The target is an acyl dehydratase from Micrococcaceae.

Target sequence: MNFSELTLGQEIGSRTLEISRADLIKYAGASGDFNPIHWNDRFAREVELPGVIAHGMFTMGAAVQLVTDWVGDPSAVTAYGTRFTKPVPVADLAGAPGAVVQILGVIGALNAEAFTARVDLAVTLDGQKVLVKAQATVRVA

Starting minibinder sequence: MTKEELKQRRIDLKAESFSTVLDLLKTANEELGGSVDFELEEDEDGELIVTRKENEEKKDNRGFTYGSAIVIMRLLVKGLL

In silico complex, binder last:
């Protein structure tokens, strides 16, 4: 992949992220984040959440995978940040995903001096953004 | 509990959740002698923002880079740590 072949507005790819309650349990075990808003429906509803929600950092980490797969080298990512605007409720369903999130990556900026591209990630649940200003800066050969 | 108190409690719970994962990344960064850091902020609307903290020096640090943090985040998503 060469910097000179990149254009503003270029789609780098898209993917569908399926999230289950089991995914959240594995994430809690790996991360140590056992906040009950991520596994206890009653607790989440008592604080006026719509039930169990995905860890925000889970969604952020899953979304950036589109970028790292595109560039082929995670060390090429030099910045990544986002705002978290809407919860991702994850239903308890047998044989079906608890939530289905759409991820689309588009080049929003190019820096010819630094040989970097900024990828803007559109991360949506039912057509509504759950991350905003989700942006990764990537060094491109 | 008032609506305002419930809103603050949700903000606090989310912040605790984010901090747990950010502390994991910060610990890995410290153990590997890296200069990568993250910061959690809250805007006026109560939305949480994870941003890169500005480093005081250019990259000359050994094995921990932004790429290392990205790999850890991906492995966490897979439940592999």
């Amino acid at each position: 992949m060469n910097f000179s072949e990149l254009t503003l507005g270029q789609e780098i790819g898209s993917r569908t992220l399926e999230i289950s309650r089991a995914d959240l349990i594995k994430y809690a075990g790996a991360s140590g984040d056992f906040n009950p808003i991520h596994w206890n429906d009653r607790f989440a509803r008592e604080v006026e959440l719509p039930g169990v929600i995905a860890h925000g950092m889970f969604t952020m980490g899953a979304a950036v995978q589109l970028v790292t797969d595109w560039v082929g080298d995670p060390s090429a990512v030099t910045a990544y940040g986002t705002r978290f605007t809407k919860p991702v409720p994850v239903a308890d369903l047998a044989g079906a995903p608890g939530a289905v999130v759409q991820i689309l990556g588009v080049i929003g900026a190019l820096n010819a001096e630094a040989f970097t591209a900024r990828v803007d990630l559109a991360v949506t649940l039912d057509g509504q953004k759950v991350l905003v200003k989700a942006q990764a800066t990537v060094r491109v050969a | 509990m008032t609506k305002e108190e419930l809103k603050q409690r949700r903000i606090d719970l989310k912040a605790e959740s984010f901090s747990t994962v950010l502390d994991l990344l910060k610990t890995a960064n410290e153990e590997l002698g890296g200069s990568v850091d993250f910061e959690l902020e809250e805007d006026e609307d109560g939305e949480l923002i994870v941003t890169r903290k500005e480093n005081e020096e250019k990259k000359d640090n050994r094995g921990f880079t932004y790429g290392s943090a990205i790999v850890i985040m991906r492995l966490l998503v897979k439940g592999l740590l």

All structures and binding outcomes described here are computed, and none has been measured.

## Design 1: S17R/E47R

The predicted consequence of S17R/E47R is greatly weakened binding. In the starting binder, Ser17 on helix 1 hydrogen-bonds to target Asp33 and His38, while Glu47 on strand 2 rests against target Thr85. With both arginines present, the binder cannot be placed reliably. Arginine may be too large for the serine's site, or may be repelled by target Arg83 near the strand, but the two effects cannot be separated. The starting design remains the current lead.

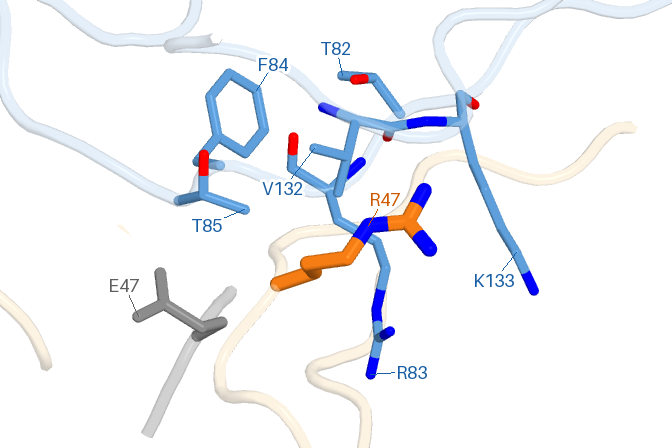
E47R is overlaid on the starting pose, with the old side chain in gray, the new one in orange and target residues, including Arg83 and Thr85, in blue. In every panel, a dashed line is a polar contact in that particular model; the text counts only contacts that most of the models share.

## Design 2: V77F

The computed outcome of V77F is no real change in binding. Binder Val77, on helix 2, lies against target Phe58, Gly61 and Ala62. Phenylalanine keeps these contacts and also reaches target Leu17 and Gln65. The site seems to have room for a ring without rewarding it, and valine is retained.

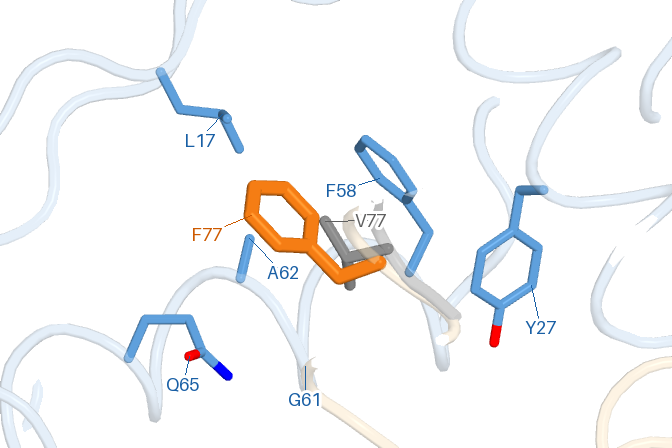
V77F is shown with target Leu17, Phe58, Gly61, Ala62 and Gln65.

## Design 3: S17Y

In the model, S17Y appears to compromise binding severely. The small hydroxyl side chain of binder Ser17 bonds to target Asp33 and His38 and fits against Asn35, whereas the tyrosine variant has no dependable bound arrangement. A bulky residue probably cannot fit this polar site, which could also account for Design 1. Serine stays.

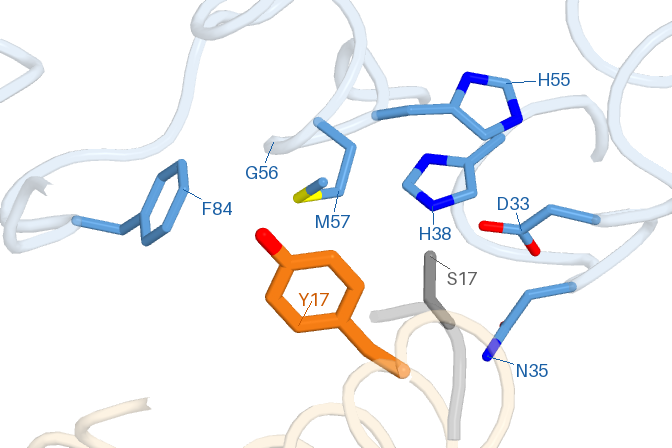
S17Y is overlaid on the starting pose among target Asp33, Asn35, His38 and His55.

## Design 4: Y66S/R74Q

When Y66S/R74Q is introduced into the current lead, predicted binding improves. Both replacements lie on helix 2. Binder Tyr66 covers the target stretch from Val77 to Tyr80, while serine only grazes target Ser75 and Val77. Binder Gln74 preserves the hydrogen bond that arginine makes to target Thr68 and settles against Val64 and Gln65 on the same target helix. Farther away, binder Glu47 gains a salt bridge to target Arg83.

Removing the ring may let the binder seat more comfortably, or the shorter, neutral glutamine may suit the target helix better. Neither is tested alone, and the pair is carried forward.

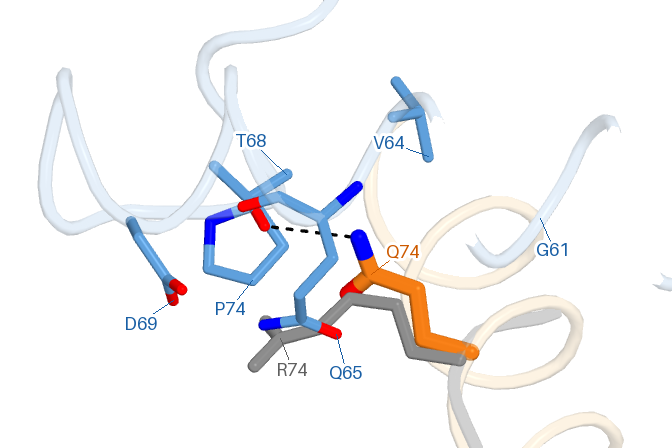
R74Q is shown with target Val64, Gln65 and Thr68.

## Design 5: F18I

For F18I, predicted binding is higher. Binder Phe18, on helix 1, meets target Gly56, Met57 and Phe84, and isoleucine keeps the contacts with Met57 and Phe84. Binder Val21 now touches target Tyr27 and binder Glu47 hydrogen-bonds to target Thr85, although binder Val50 parts from Met57. A more compact hydrophobic side chain plausibly fits this nonpolar patch with less crowding. F18I joins the current lead.

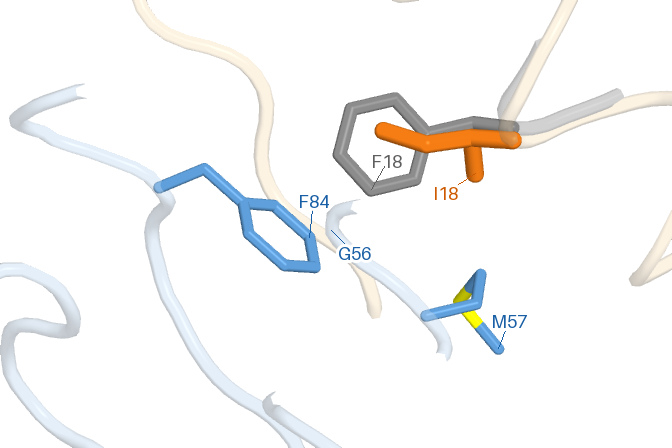
F18I is shown with target Gly56, Met57 and Phe84.

## Design 6: I49W

With I49W, modelled target engagement is comparable to that of the current lead. Binder Ile49, on strand 2, leans on target Arg83, and tryptophan extends this contact to Lys133. However, binder Asp43 loses its salt bridge to Arg83, and binder Glu47 lets go of target Thr85. The gains and losses may cancel, and the replacement is not kept.

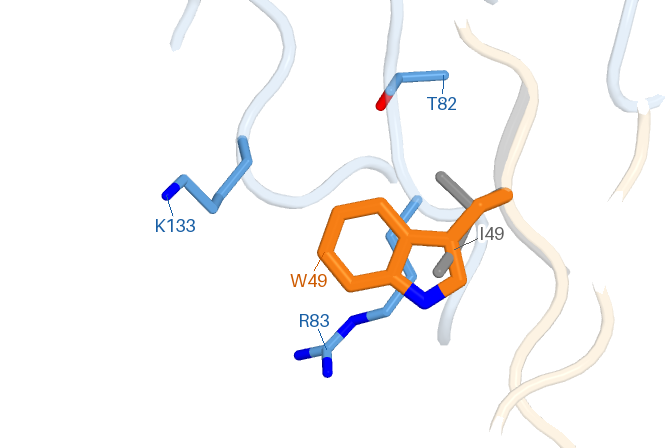
I49W is shown with target Thr82, Arg83 and Lys133.

## Design 7: L48I/I49W

The expected consequence of L48I/I49W is weakened binding. Binder residue 48 forms a backbone hydrogen bond with target Phe84 as either leucine or isoleucine. Binder Trp49 touches target Thr82, Arg83 and Lys133, and binder Glu47 again loses target Thr85. Because I49W alone is neutral, the decline points to L48I, by itself or together with the tryptophan. The unchanged backbone bond offers no explanation, and neither replacement is adopted.

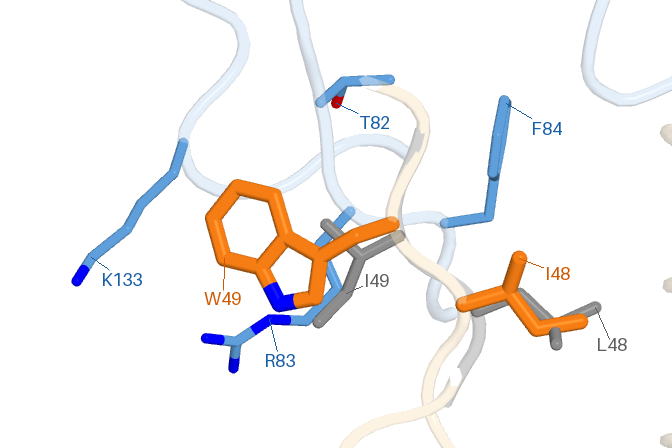
L48I/I49W is shown with target Thr82, Arg83, Phe84 and Lys133.

## Design 8: F38I

The outcome of F38I is a predicted loss in binding strength. Binder Phe38, on strand 1, only brushes target Tyr80, and isoleucine makes no lasting target contact. New interactions elsewhere, between binder Lys53 and target Ala79 and between binder Gln74 and target Gln65, do not explain a decline. The ring may instead support the binder's own fold. Phenylalanine is retained.

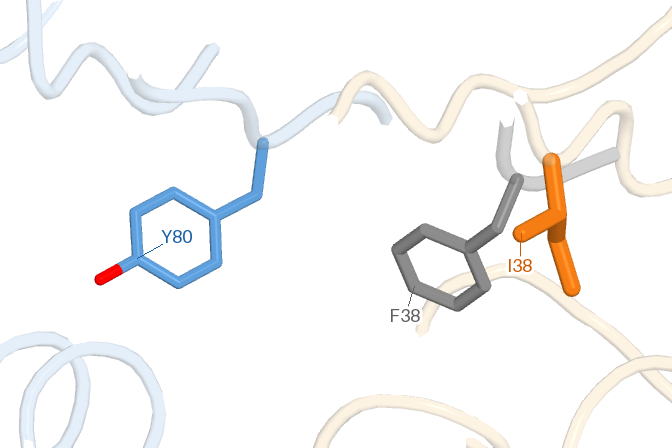
F38I is shown with target Tyr80.

## Design 9: R52I

According to the calculation, R52I appears to boost binding. Binder residue 52, on strand 2, makes the same backbone hydrogen bond to target Tyr80 before and after. The changes lie around it: binder Val50 and Met73 gain contact with target Met57, and binder Lys53 with target Ala79, while a few contacts lapse, including that of binder Met73 with Tyr80. Isoleucine favors an extended backbone and may steady the strand that pairs with the target. This design becomes the current lead.

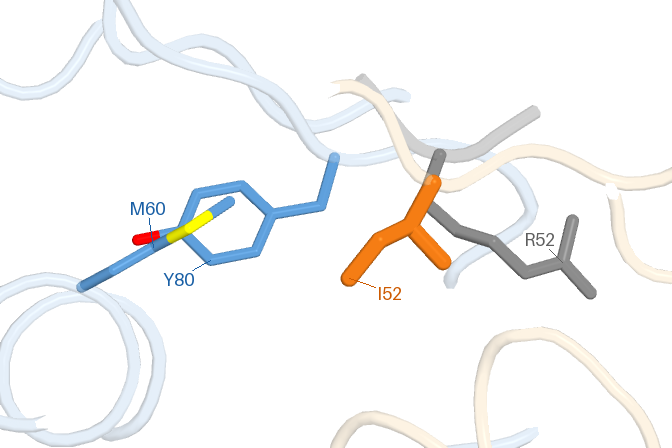
R52I is shown with target Met60 and Tyr80.

## Design 10: I70F/L76I

When I70F/L76I is introduced into the current lead, computed binding holds steady. Both helix 2 positions keep their partners: target Val64, Val77 and Tyr80 for residue 70, and target Tyr27, Ala30 and Ser31 for residue 76. These surfaces seem to accept hydrophobic side chains of more than one shape. The current lead is unchanged.

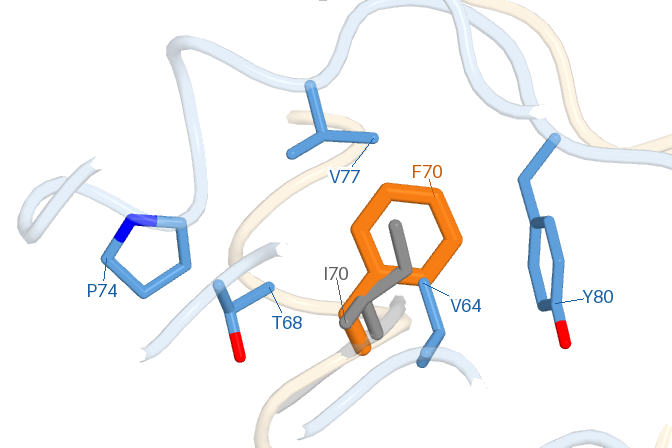
I70F is shown with target Val64, Val77 and Tyr80.

## Design 11: T20V/E47N

For T20V/E47N, predicted binding is steady. On helix 1, binder Val20 keeps threonine's contact with target Asp33 and adds Gly32. Binder Asn47 still lies against target Arg83 and Thr85, but without glutamate's salt bridge and hydrogen bond. Either those polar bonds contribute little or the valine offsets their loss. The pair is set aside.

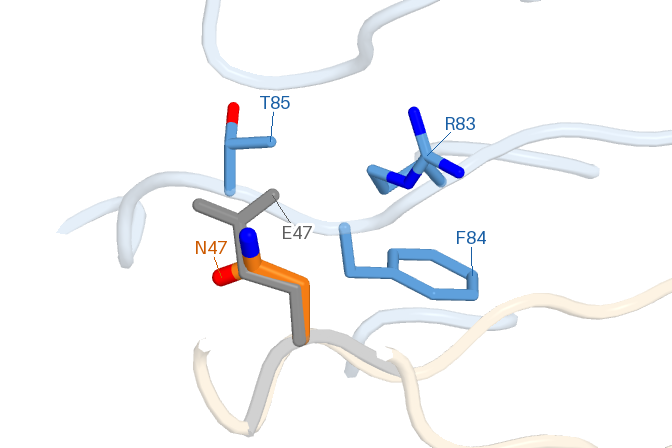
E47N is shown with target Arg83, Phe84 and Thr85.

## Design 12: K78Q

K78Q leaves modelled target engagement comparable to that of the current lead. Binder Lys78, near the end of helix 2, scarcely reaches target Gln65, and glutamine has no persistent partner on the target. Exchanging polar residues at such a peripheral position would be expected to matter little, and lysine stays.

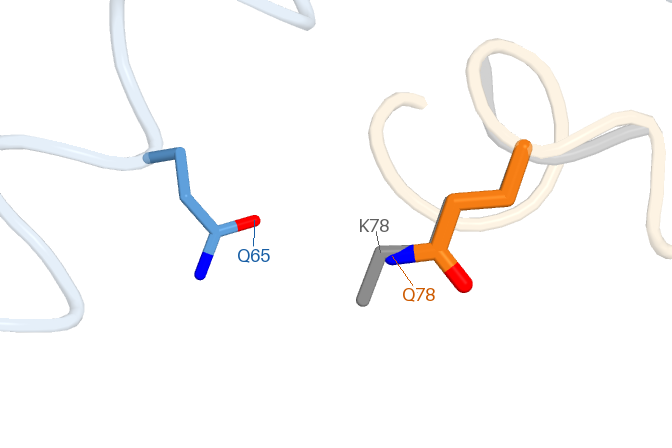
K78Q is shown with target Gln65.

## Design 13: L13I

The predicted consequence of L13I is preserved binding. On helix 1, either isomer sits against the hydrophobic cluster of target Ile37, Phe43 and Val47, and the backbone hydrogen bond to target Asn35 persists. Nonpolar bulk appears to matter more here than where the side chain branches. Leucine is retained.

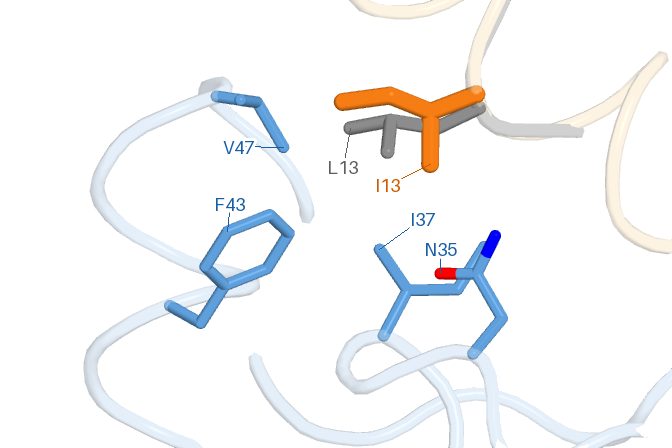
L13I is shown with target Asn35, Ile37, Phe43 and Val47.

## Design 14: I49V/I52Y

The modelled outcome of I49V/I52Y is no appreciable change in binding. Binder Val49 touches target Arg83 as isoleucine does. Binder Tyr52 maintains the backbone bond to target Tyr80 and also packs against that residue. Valine and tyrosine both suit a β-strand, consistent with the idea that strand geometry matters more here than added contact. Neither is carried forward.

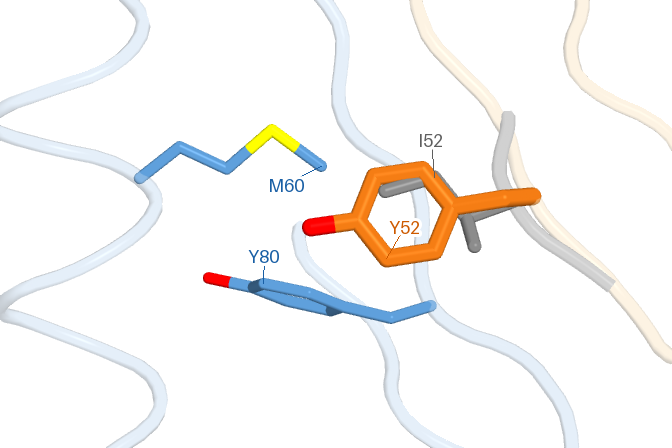
I52Y is shown with target Met60 and Tyr80.

## Design 15: I49D/K78Y

In the prediction, I49D/K78Y appears to be neutral. Binder Asp49 adds a salt bridge to the existing contact with target Arg83. Binder Tyr78 lies against target Gln65 and hydrogen-bonds to it, where lysine makes only a glancing contact. These polar bonds may do little more than repay the cost of displacing water. The current lead stands.

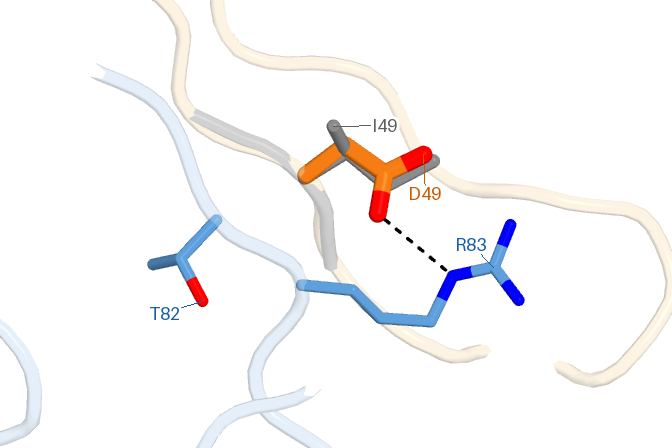
I49D is shown with target Thr82 and Arg83.

## Design 16: E16D/V21A

When E16D/V21A is introduced into the current lead, expected binding holds steady. Both replacements shorten side chains on helix 1. Binder residue 16 only skims target Asn35 in either form, while binder Ala21 keeps valine's contact with target Met57 but no longer reaches Tyr27. That contact seems dispensable in this pairing, and the replacements are not kept.

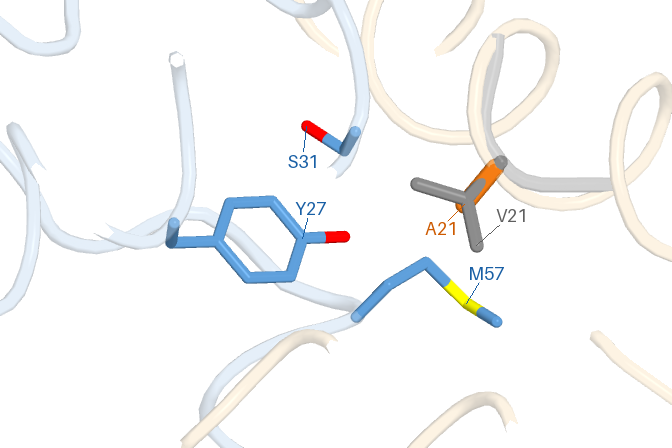
V21A is shown with target Tyr27, Ser31 and Met57.

## The resulting design

The best design of the series carries F18I/R52I/Y66S/R74Q. It is predicted to bind far better than the starting design, and its interface is modelled with confidence.

Final sequence: MTKEELKQRRIDLKAESISTVLDLLKTANEELGGSVDFELEEDEDGELIVTIKENEEKKDNRGFTSGSAIVIMQLLVKGLL

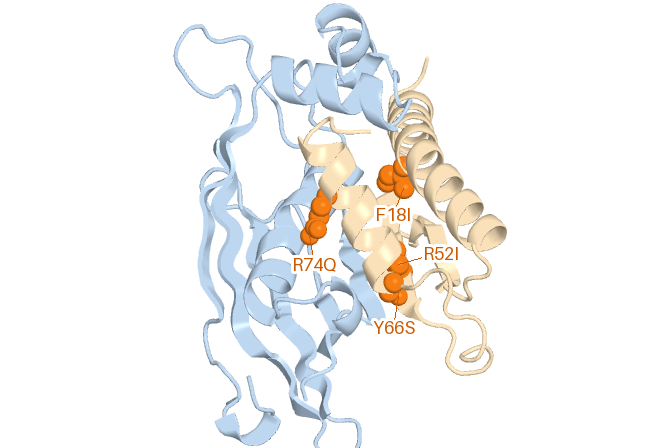
The final complex is shown with the target in pale blue, the binder in pale orange and the side chains of F18I/R52I/Y66S/R74Q as orange spheres.

The predictions favor a binder that pairs a strand with the target and supports it with two helices. On strand 2, binder Leu48, Val50, Ile52 and Glu54 make backbone hydrogen bonds to target Phe84, Thr82, Tyr80 and Thr78, respectively. Position 52 does better with a strand-forming residue such as isoleucine than with arginine. Acidic binder residues 43 and 47 complement target Arg83, although the charge at 47 may be dispensable, and position 49 is permissive.

On helix 1, the predictions favor a small hydrogen-bonding serine at 17, a compact hydrophobic residue at 18, and leucine or isoleucine at 13. Binder Arg10 adds a salt bridge to target Glu48, whose contribution is untested. On helix 2, nonpolar residues at 70, 73, 76 and 77 supply the packing, and Ser66 and Gln74 are favored as a pair.

The clearest thing to avoid is bulk at binder position 17, followed by F38I and the combination L48I/I49W. Larger side chains at binder positions 49, 70, 77 and 78 can be accommodated, but bring no predicted gain in the combinations examined.